User: The target is a bacterial EthD family reductase: MIKVSVLYPKGENITFDTDYYCNKHIPLAKARFGSTCKKVEVEAGIGEEAPYIAVGNLYFESVEAFQFAFAQHEAELMGDVVNYTNATPVVQMSKVLIS

The starting binder is a nanobody: QVQLVESGGGLVQPGGSLRLSCAASGIISDSSGAGWYRQAPGKQRELVARSTLLGRLYYADSVKGRFTISRDNDKSTVYLQMNSLKPEDTAVYYCNIFNYDEERGVYIFSWGQGTQVTVSS

Co-folded model of the target and the binder:
Amino acid sequence: MIKVSVLYPKGENITFDTDYYCNKHIPLAKARFGSTCKKVEVEAGIGEEAPYIAVGNLYFESVEAFQFAFAQHEAELMGDVVNYTNATPVVQMSKVLIS
Amino acid sequence: QVQLVESGGGLVQPGGSLRLSCAASGIISDSSGAGWYRQAPGKQRELVARSTLLGRLYYADSVKGRFTISRDNDKSTVYLQMNSLKPEDTAVYYCNIFNYDEERGVYIFSWGQGTQVTVSS
């Protein structure tokens, strides 16, 4: 089990539409990934000093499963990002050690 | 971190052609996604063309058959050949790369600063 964390950094003039992300973008991603994506979490940063305004976590069985699924839907998913943020996301892939 | 610089924009007559270039400051791997977006005045930024991580090509319906995305990984450069240009193609064009940063162990979305394309008689 691996976790793909999409981290949206805070910054001057950075905006994030949480309603669109939760109600439009994430449902789109889930519909496209289907059963390949095992779990999704969406987090909002707490406090003005939090380094990320939002975090999306997506869970896959392997890095290869994620890479293959994302490549099938990359154009549509990347095209939707401008609809909810002007942040430059950072993506970290992690092995889940305890859950 | 990859820095992106777009070039090749300008003023062109309807029916003309332009070739946009996006030079990256780092190595672009074969597994990187790359794309071109545009933003017309008063509109949201929209996807124009993308070369996915697996090398599949995507084009917006409004540009199919007229625009061609290509890449030269040896030069770390992404291109957009724009033919049969129309006034509706007038916009600021932005390059985007989704790339694995081996030093940081993460994927990074990088945007260029944009290049203006104006199609008018």

Where do they meet?

Model: All structures and binding outcomes here are computed, and none is measured. Numbering runs sequentially along each chain, without an antibody scheme.

The nanobody covers a helical stretch of the target and a neighboring strand. Its CDR2 loop lies against target F68, F70, A71, E74, A75 and M78, while CDR3 runs along target P89 to M93. Framework residues reach target A75, M78, G79 and V82.

User: The first round changes binder L to I at position 53 in CDR2. L53 rests on target F70, and its backbone hydrogen-bonds to E74. What does this do to binding?

Model: It greatly strengthens predicted binding, and I53 is carried forward. I53 keeps both contacts and adds target Q67. Elsewhere, binder F109 gains a backbone hydrogen bond with target P89, and binder T52 meets target A71, though binder Y58 and W111 lose some packing. Branching nearer the backbone may seat the loop better.

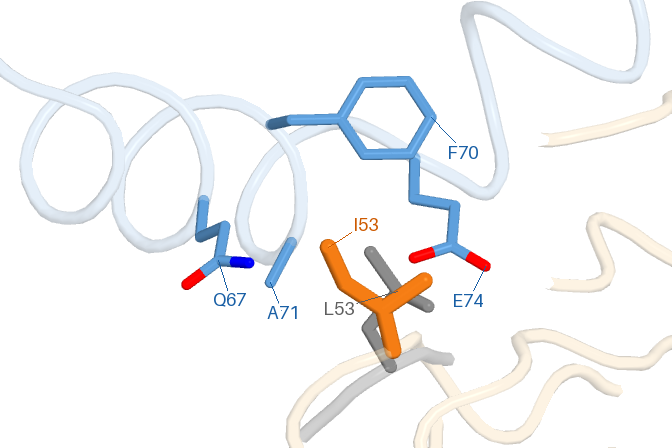
L to I at position 53, with the old side chain gray, the new one orange, and target Q67, F70, A71 and E74 blue. These views use one predicted model apiece and draw its polar contacts as dashes; only those that persist from model to model count as bonds in the text.

User: Binder G33 in CDR1 only grazes target E74. Does G to S at position 33 make a weaker or stronger partner?

Model: Much weaker, the prediction suggests. No reliable bound arrangement emerges, so the new contacts are unknown. There may be too little room for a side chain.

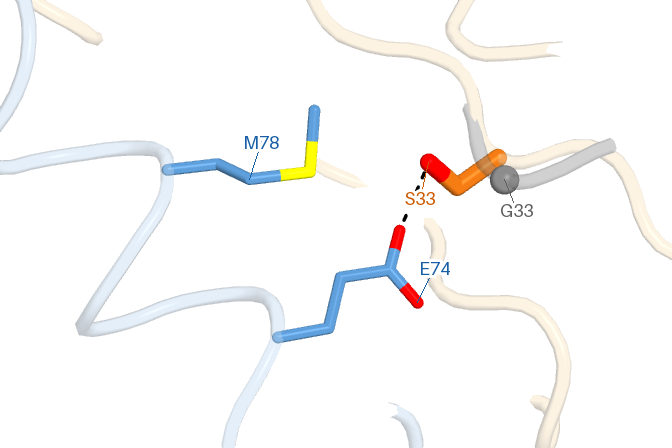
G to S at position 33, with target E74 and M78.

User: Binder S110 in CDR3 just brushes target T88. True or false: relative to the best design so far, S to A at position 110 would favor binding.

Model: False; it is predicted to disfavor binding. A110 has no consistent target contact, binder Y37 shifts its hydrogen bond from target A75 to M78, and binder T52 loses target A71. The effect may be indirect, through loop shape.

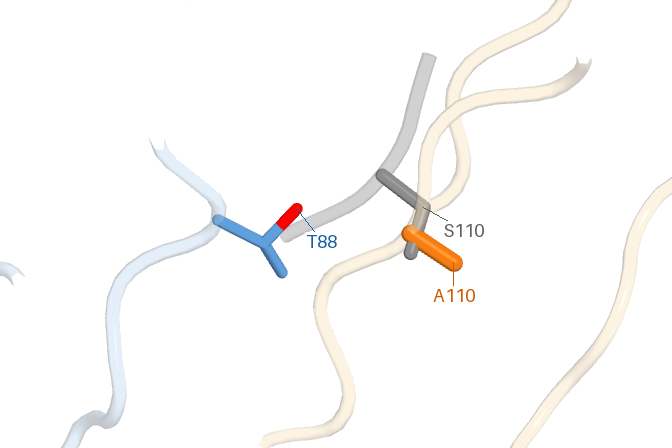
S to A at position 110, with target T88.

User: Binder R50 in CDR2 lies across target E74, A75 and M78 and forms a salt bridge with E74. Is R to N at position 50 worth pursuing?

Model: No, its modelled binding is far worse. N50 touches only target A75. The short, neutral side chain loses the salt bridge and most of the packing, which probably explains the drop.

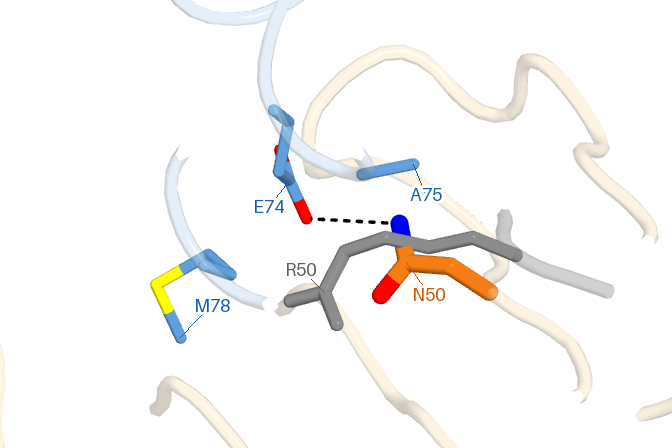
R to N at position 50, with target E74, A75 and M78.

User: Binder L54 in CDR2 sits against target F68 and A71. Is L to T at position 54 expected to keep, gain or lose binding?

Model: It is expected to lose a great deal. T54 retains target A71 but no longer reaches F68. Leucine's longer nonpolar side chain seems better suited to covering that aromatic ring.

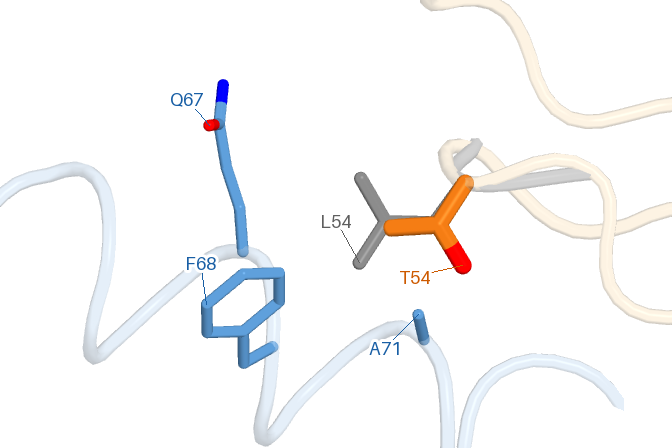
L to T at position 54, with target Q67, F68 and A71.

User: Binder T52 in CDR2 contacts target A71 and E74. What does T to F at position 52 do to binding?

Model: It sharply weakens predicted binding. The nanobody cannot be placed on the target with confidence. A phenyl ring may be too bulky for a position so close to the helix.

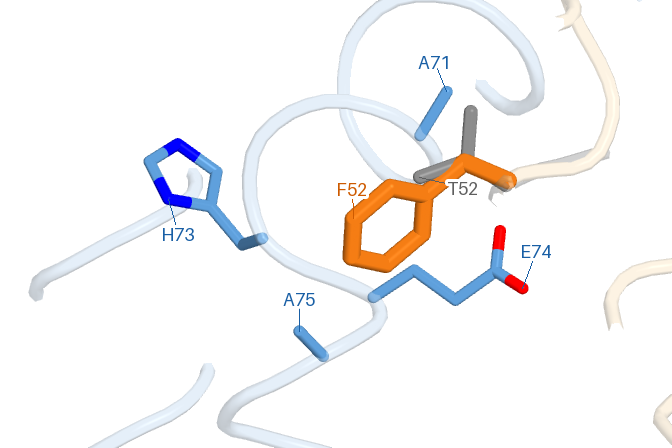
T to F at position 52, overlaid on the earlier design's pose, with target A71, H73, E74 and A75.

User: Back to binder L54, which touches target F68 and A71. Does L to D at position 54 make a weaker or stronger partner?

Model: Far weaker, as modelled. Like threonine, aspartate keeps target A71 and loses F68, which suggests that the F68 contact matters. Placing a charge beside this nonpolar patch may add to the cost.

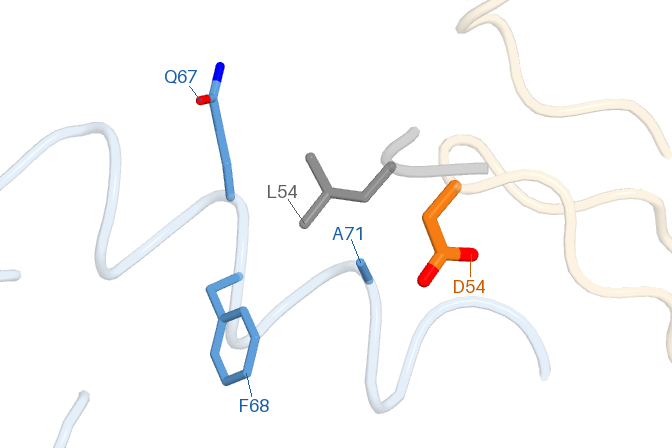
L to D at position 54, with target Q67, F68 and A71.

User: In the best design so far, binder Y58 in CDR2 hydrogen-bonds to the backbone of target Q72. True or false: Y to F at position 58 would favor binding.

Model: False; predicted binding is about the same, so Y58 stays. Lacking the hydroxyl, F58 gives up that bond and leans on target A75. Either the bond is worth little or the new packing offsets it.

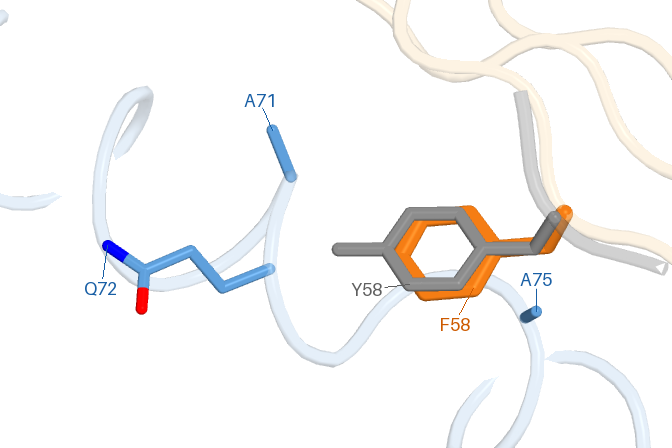
Y to F at position 58, with target A71, Q72 and A75.

User: Binder R50 still pairs with target E74 and touches A75 and M78. Is R to A at position 50 worth pursuing?

Model: No, computed binding is much worse. A50 scarcely reaches target A75. As with asparagine, the likely cause is the loss of both charge and reach, and these changes do not separate the two.

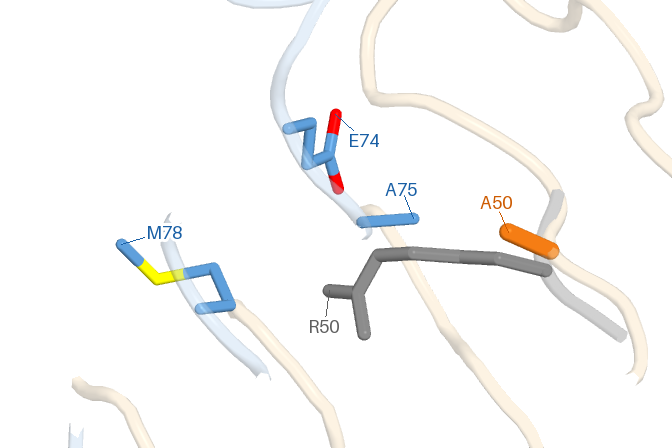
R to A at position 50, with target E74, A75 and M78.

User: Binder Y58 still bonds to the backbone of target Q72. Should Y to E at position 58 keep, gain or lose binding?

Model: It is predicted to gain binding, and E58 joins I53 in the best design so far. E58 makes only glancing contact with target A71, Q72 and A75, so the contacts do not explain the gain.

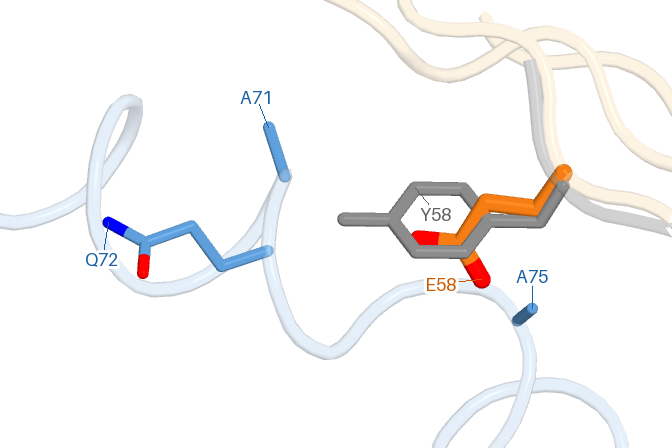
Y to E at position 58, with target A71, Q72 and A75.

User: Binder F109 in CDR3 now nestles against target M78, V81 and P89, with a backbone-to-backbone hydrogen bond to P89. What does F to M at position 109 do?

Model: It strengthens predicted binding, and M109 is carried forward. It touches the same three residues and keeps the hydrogen bond. Flexible methionine may fit this nonpolar patch more comfortably than a rigid ring, though the contacts alone cannot show that.

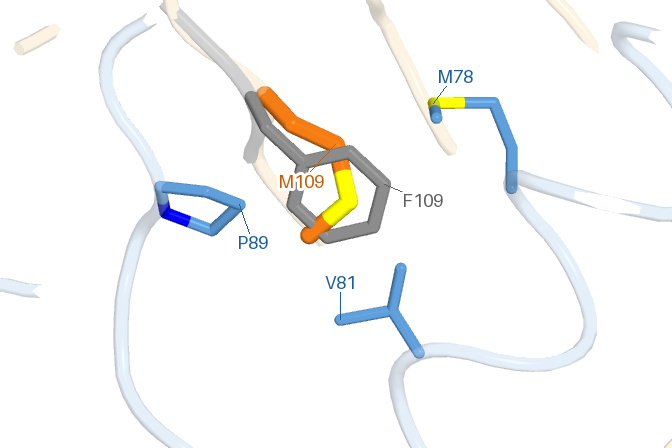
F to M at position 109, with target M78, V81 and P89.

User: Binder G33 remains in faint contact with target E74. Does G to R at position 33 make a weaker or stronger partner?

Model: Much weaker, by prediction, with no dependable placement on the target. Arginine could in principle pair with target E74, but small serine also fares badly. The position probably needs glycine's size or backbone freedom.

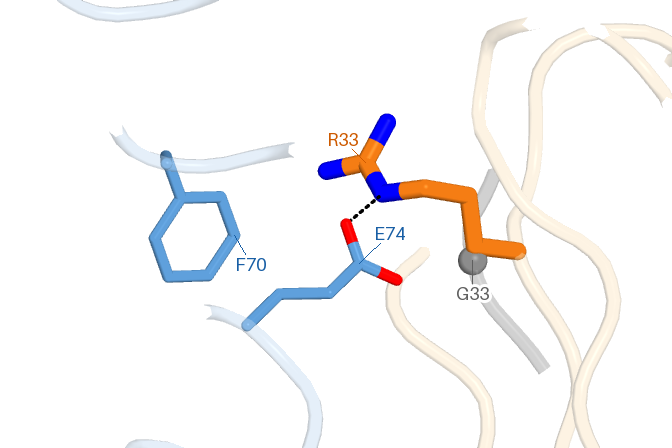
G to R at position 33, with target F70 and E74.

User: Binder M109 contacts target M78, V81 and P89. True or false: M to I at position 109 would favor binding.

Model: False; computed binding is essentially unchanged, and M109 stays. I109 trades target V81 for V91 and keeps the backbone bond to P89. Binder W111 gains packing against target G79 and V82, while binder Y107 loses its hydrogen bond to target Q67. These shifts may cancel out.

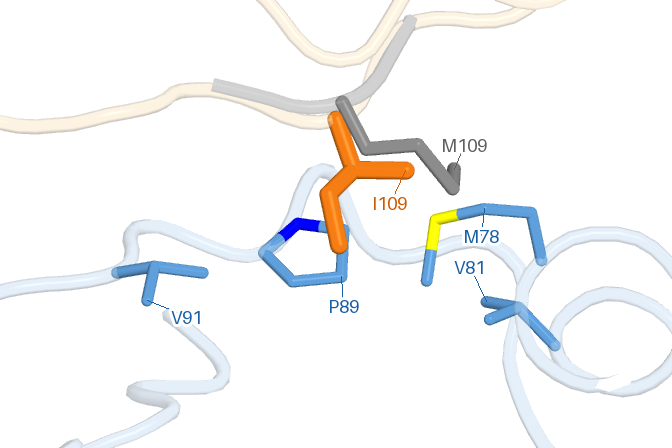
M to I at position 109, with target M78, V81, P89 and V91.

User: Binder I108 in CDR3 skims target T88, P89 and V90. Is I to H at position 108 worth pursuing?

Model: Not for binding, which is predicted to hold steady, so I108 stays. H108 settles against target V90, while binder Q1 loses contact with target T88. This side chain seems peripheral to the interface.

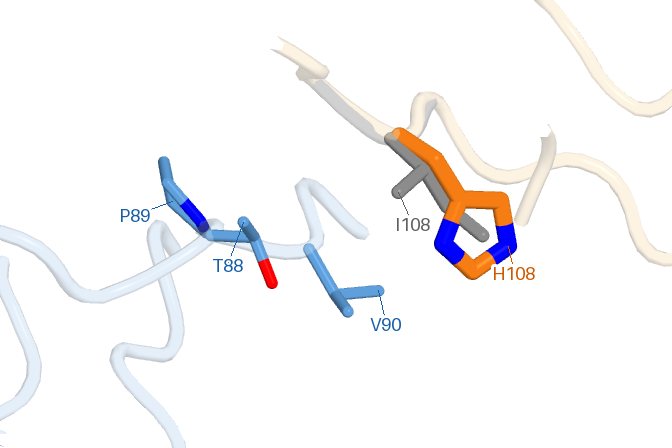
I to H at position 108, with target T88, P89 and V90.

User: Binder N96 in CDR3 lightly touches target M78. Is N to W at position 96 expected to keep, gain or lose binding?

Model: A large loss is expected. W96 reaches target E74, but binder R45, R50 and I53 lose their packing against target V82, M78 and F70, respectively. The big ring probably displaces useful neighbors.

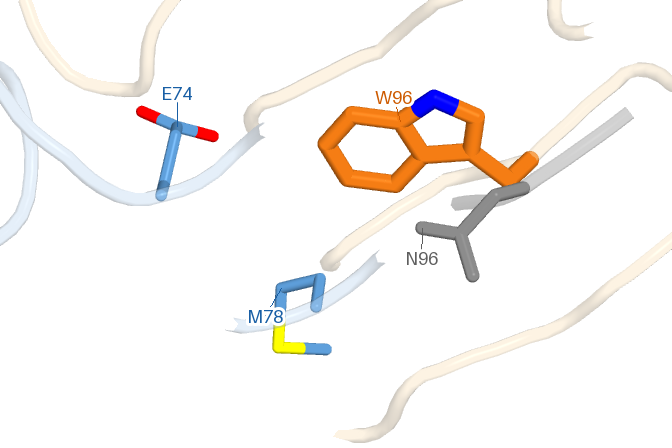
N to W at position 96, with target E74 and M78.

User: With E58 and M109 in place, binder R50 still spans target E74, A75 and M78 and makes its salt bridge. What does R to N at position 50 do now?

Model: It weakens predicted binding again, though by a smaller margin. N50 touches target A75 and this time hydrogen-bonds to E74, and binder W111 picks up target V82. These may partly compensate for the missing salt bridge and M78 contact.

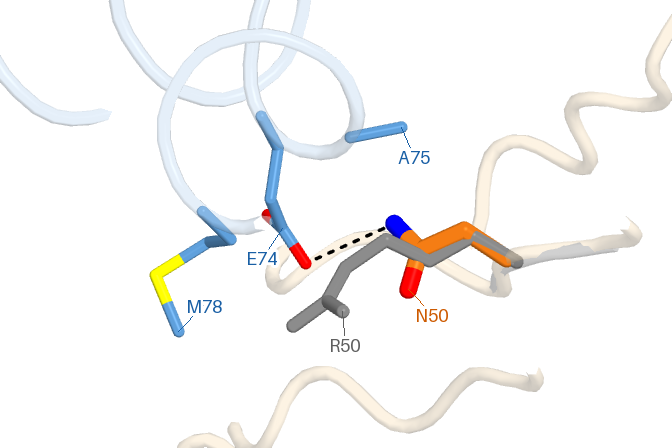
R to N at position 50, with target E74, A75 and M78.

User: Which design is best overall?

Model: The one combining L to I at position 53, Y to E at position 58 and F to M at position 109. It is predicted to bind far better than the starting nanobody, and its interface is modelled with confidence.

Its sequence is: QVQLVESGGGLVQPGGSLRLSCAASGIISDSSGAGWYRQAPGKQRELVARSTILGRLEYADSVKGRFTISRDNDKSTVYLQMNSLKPEDTAVYYCNIFNYDEERGVYIMSWGQGTQVTVSS

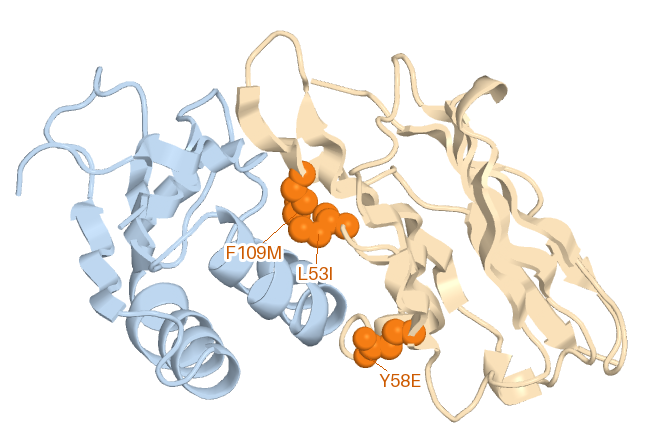
The whole final complex, with the target pale blue, the binder pale orange and the side chains that differ from the start as orange spheres.

User: What does this target want from a binder?

Model: Along the helical stretch, the predictions favor nonpolar packing around a salt bridge. Binder position 50 suits long, positive arginine, which pairs with target E74 and reaches M78. Binder position 53 prefers isoleucine to leucine against target Q67 and F70, and position 54 needs a hydrophobic side chain long enough to meet target F68.

Along the strand, binder Y107 and M109 make backbone hydrogen bonds with target V91 and P89, and binder F98 and V106 add packing. Of these, only position 109 is varied, and methionine or isoleucine serves well there. At the edge, the predictions favor glutamate at binder position 58, for unclear reasons, and tolerate histidine at 108.

On the binder, they argue against shortening R50, putting short polar or charged residues at 54, replacing G33, removing the hydroxyl of S110, or crowding positions 52 and 96 with large aromatic rings.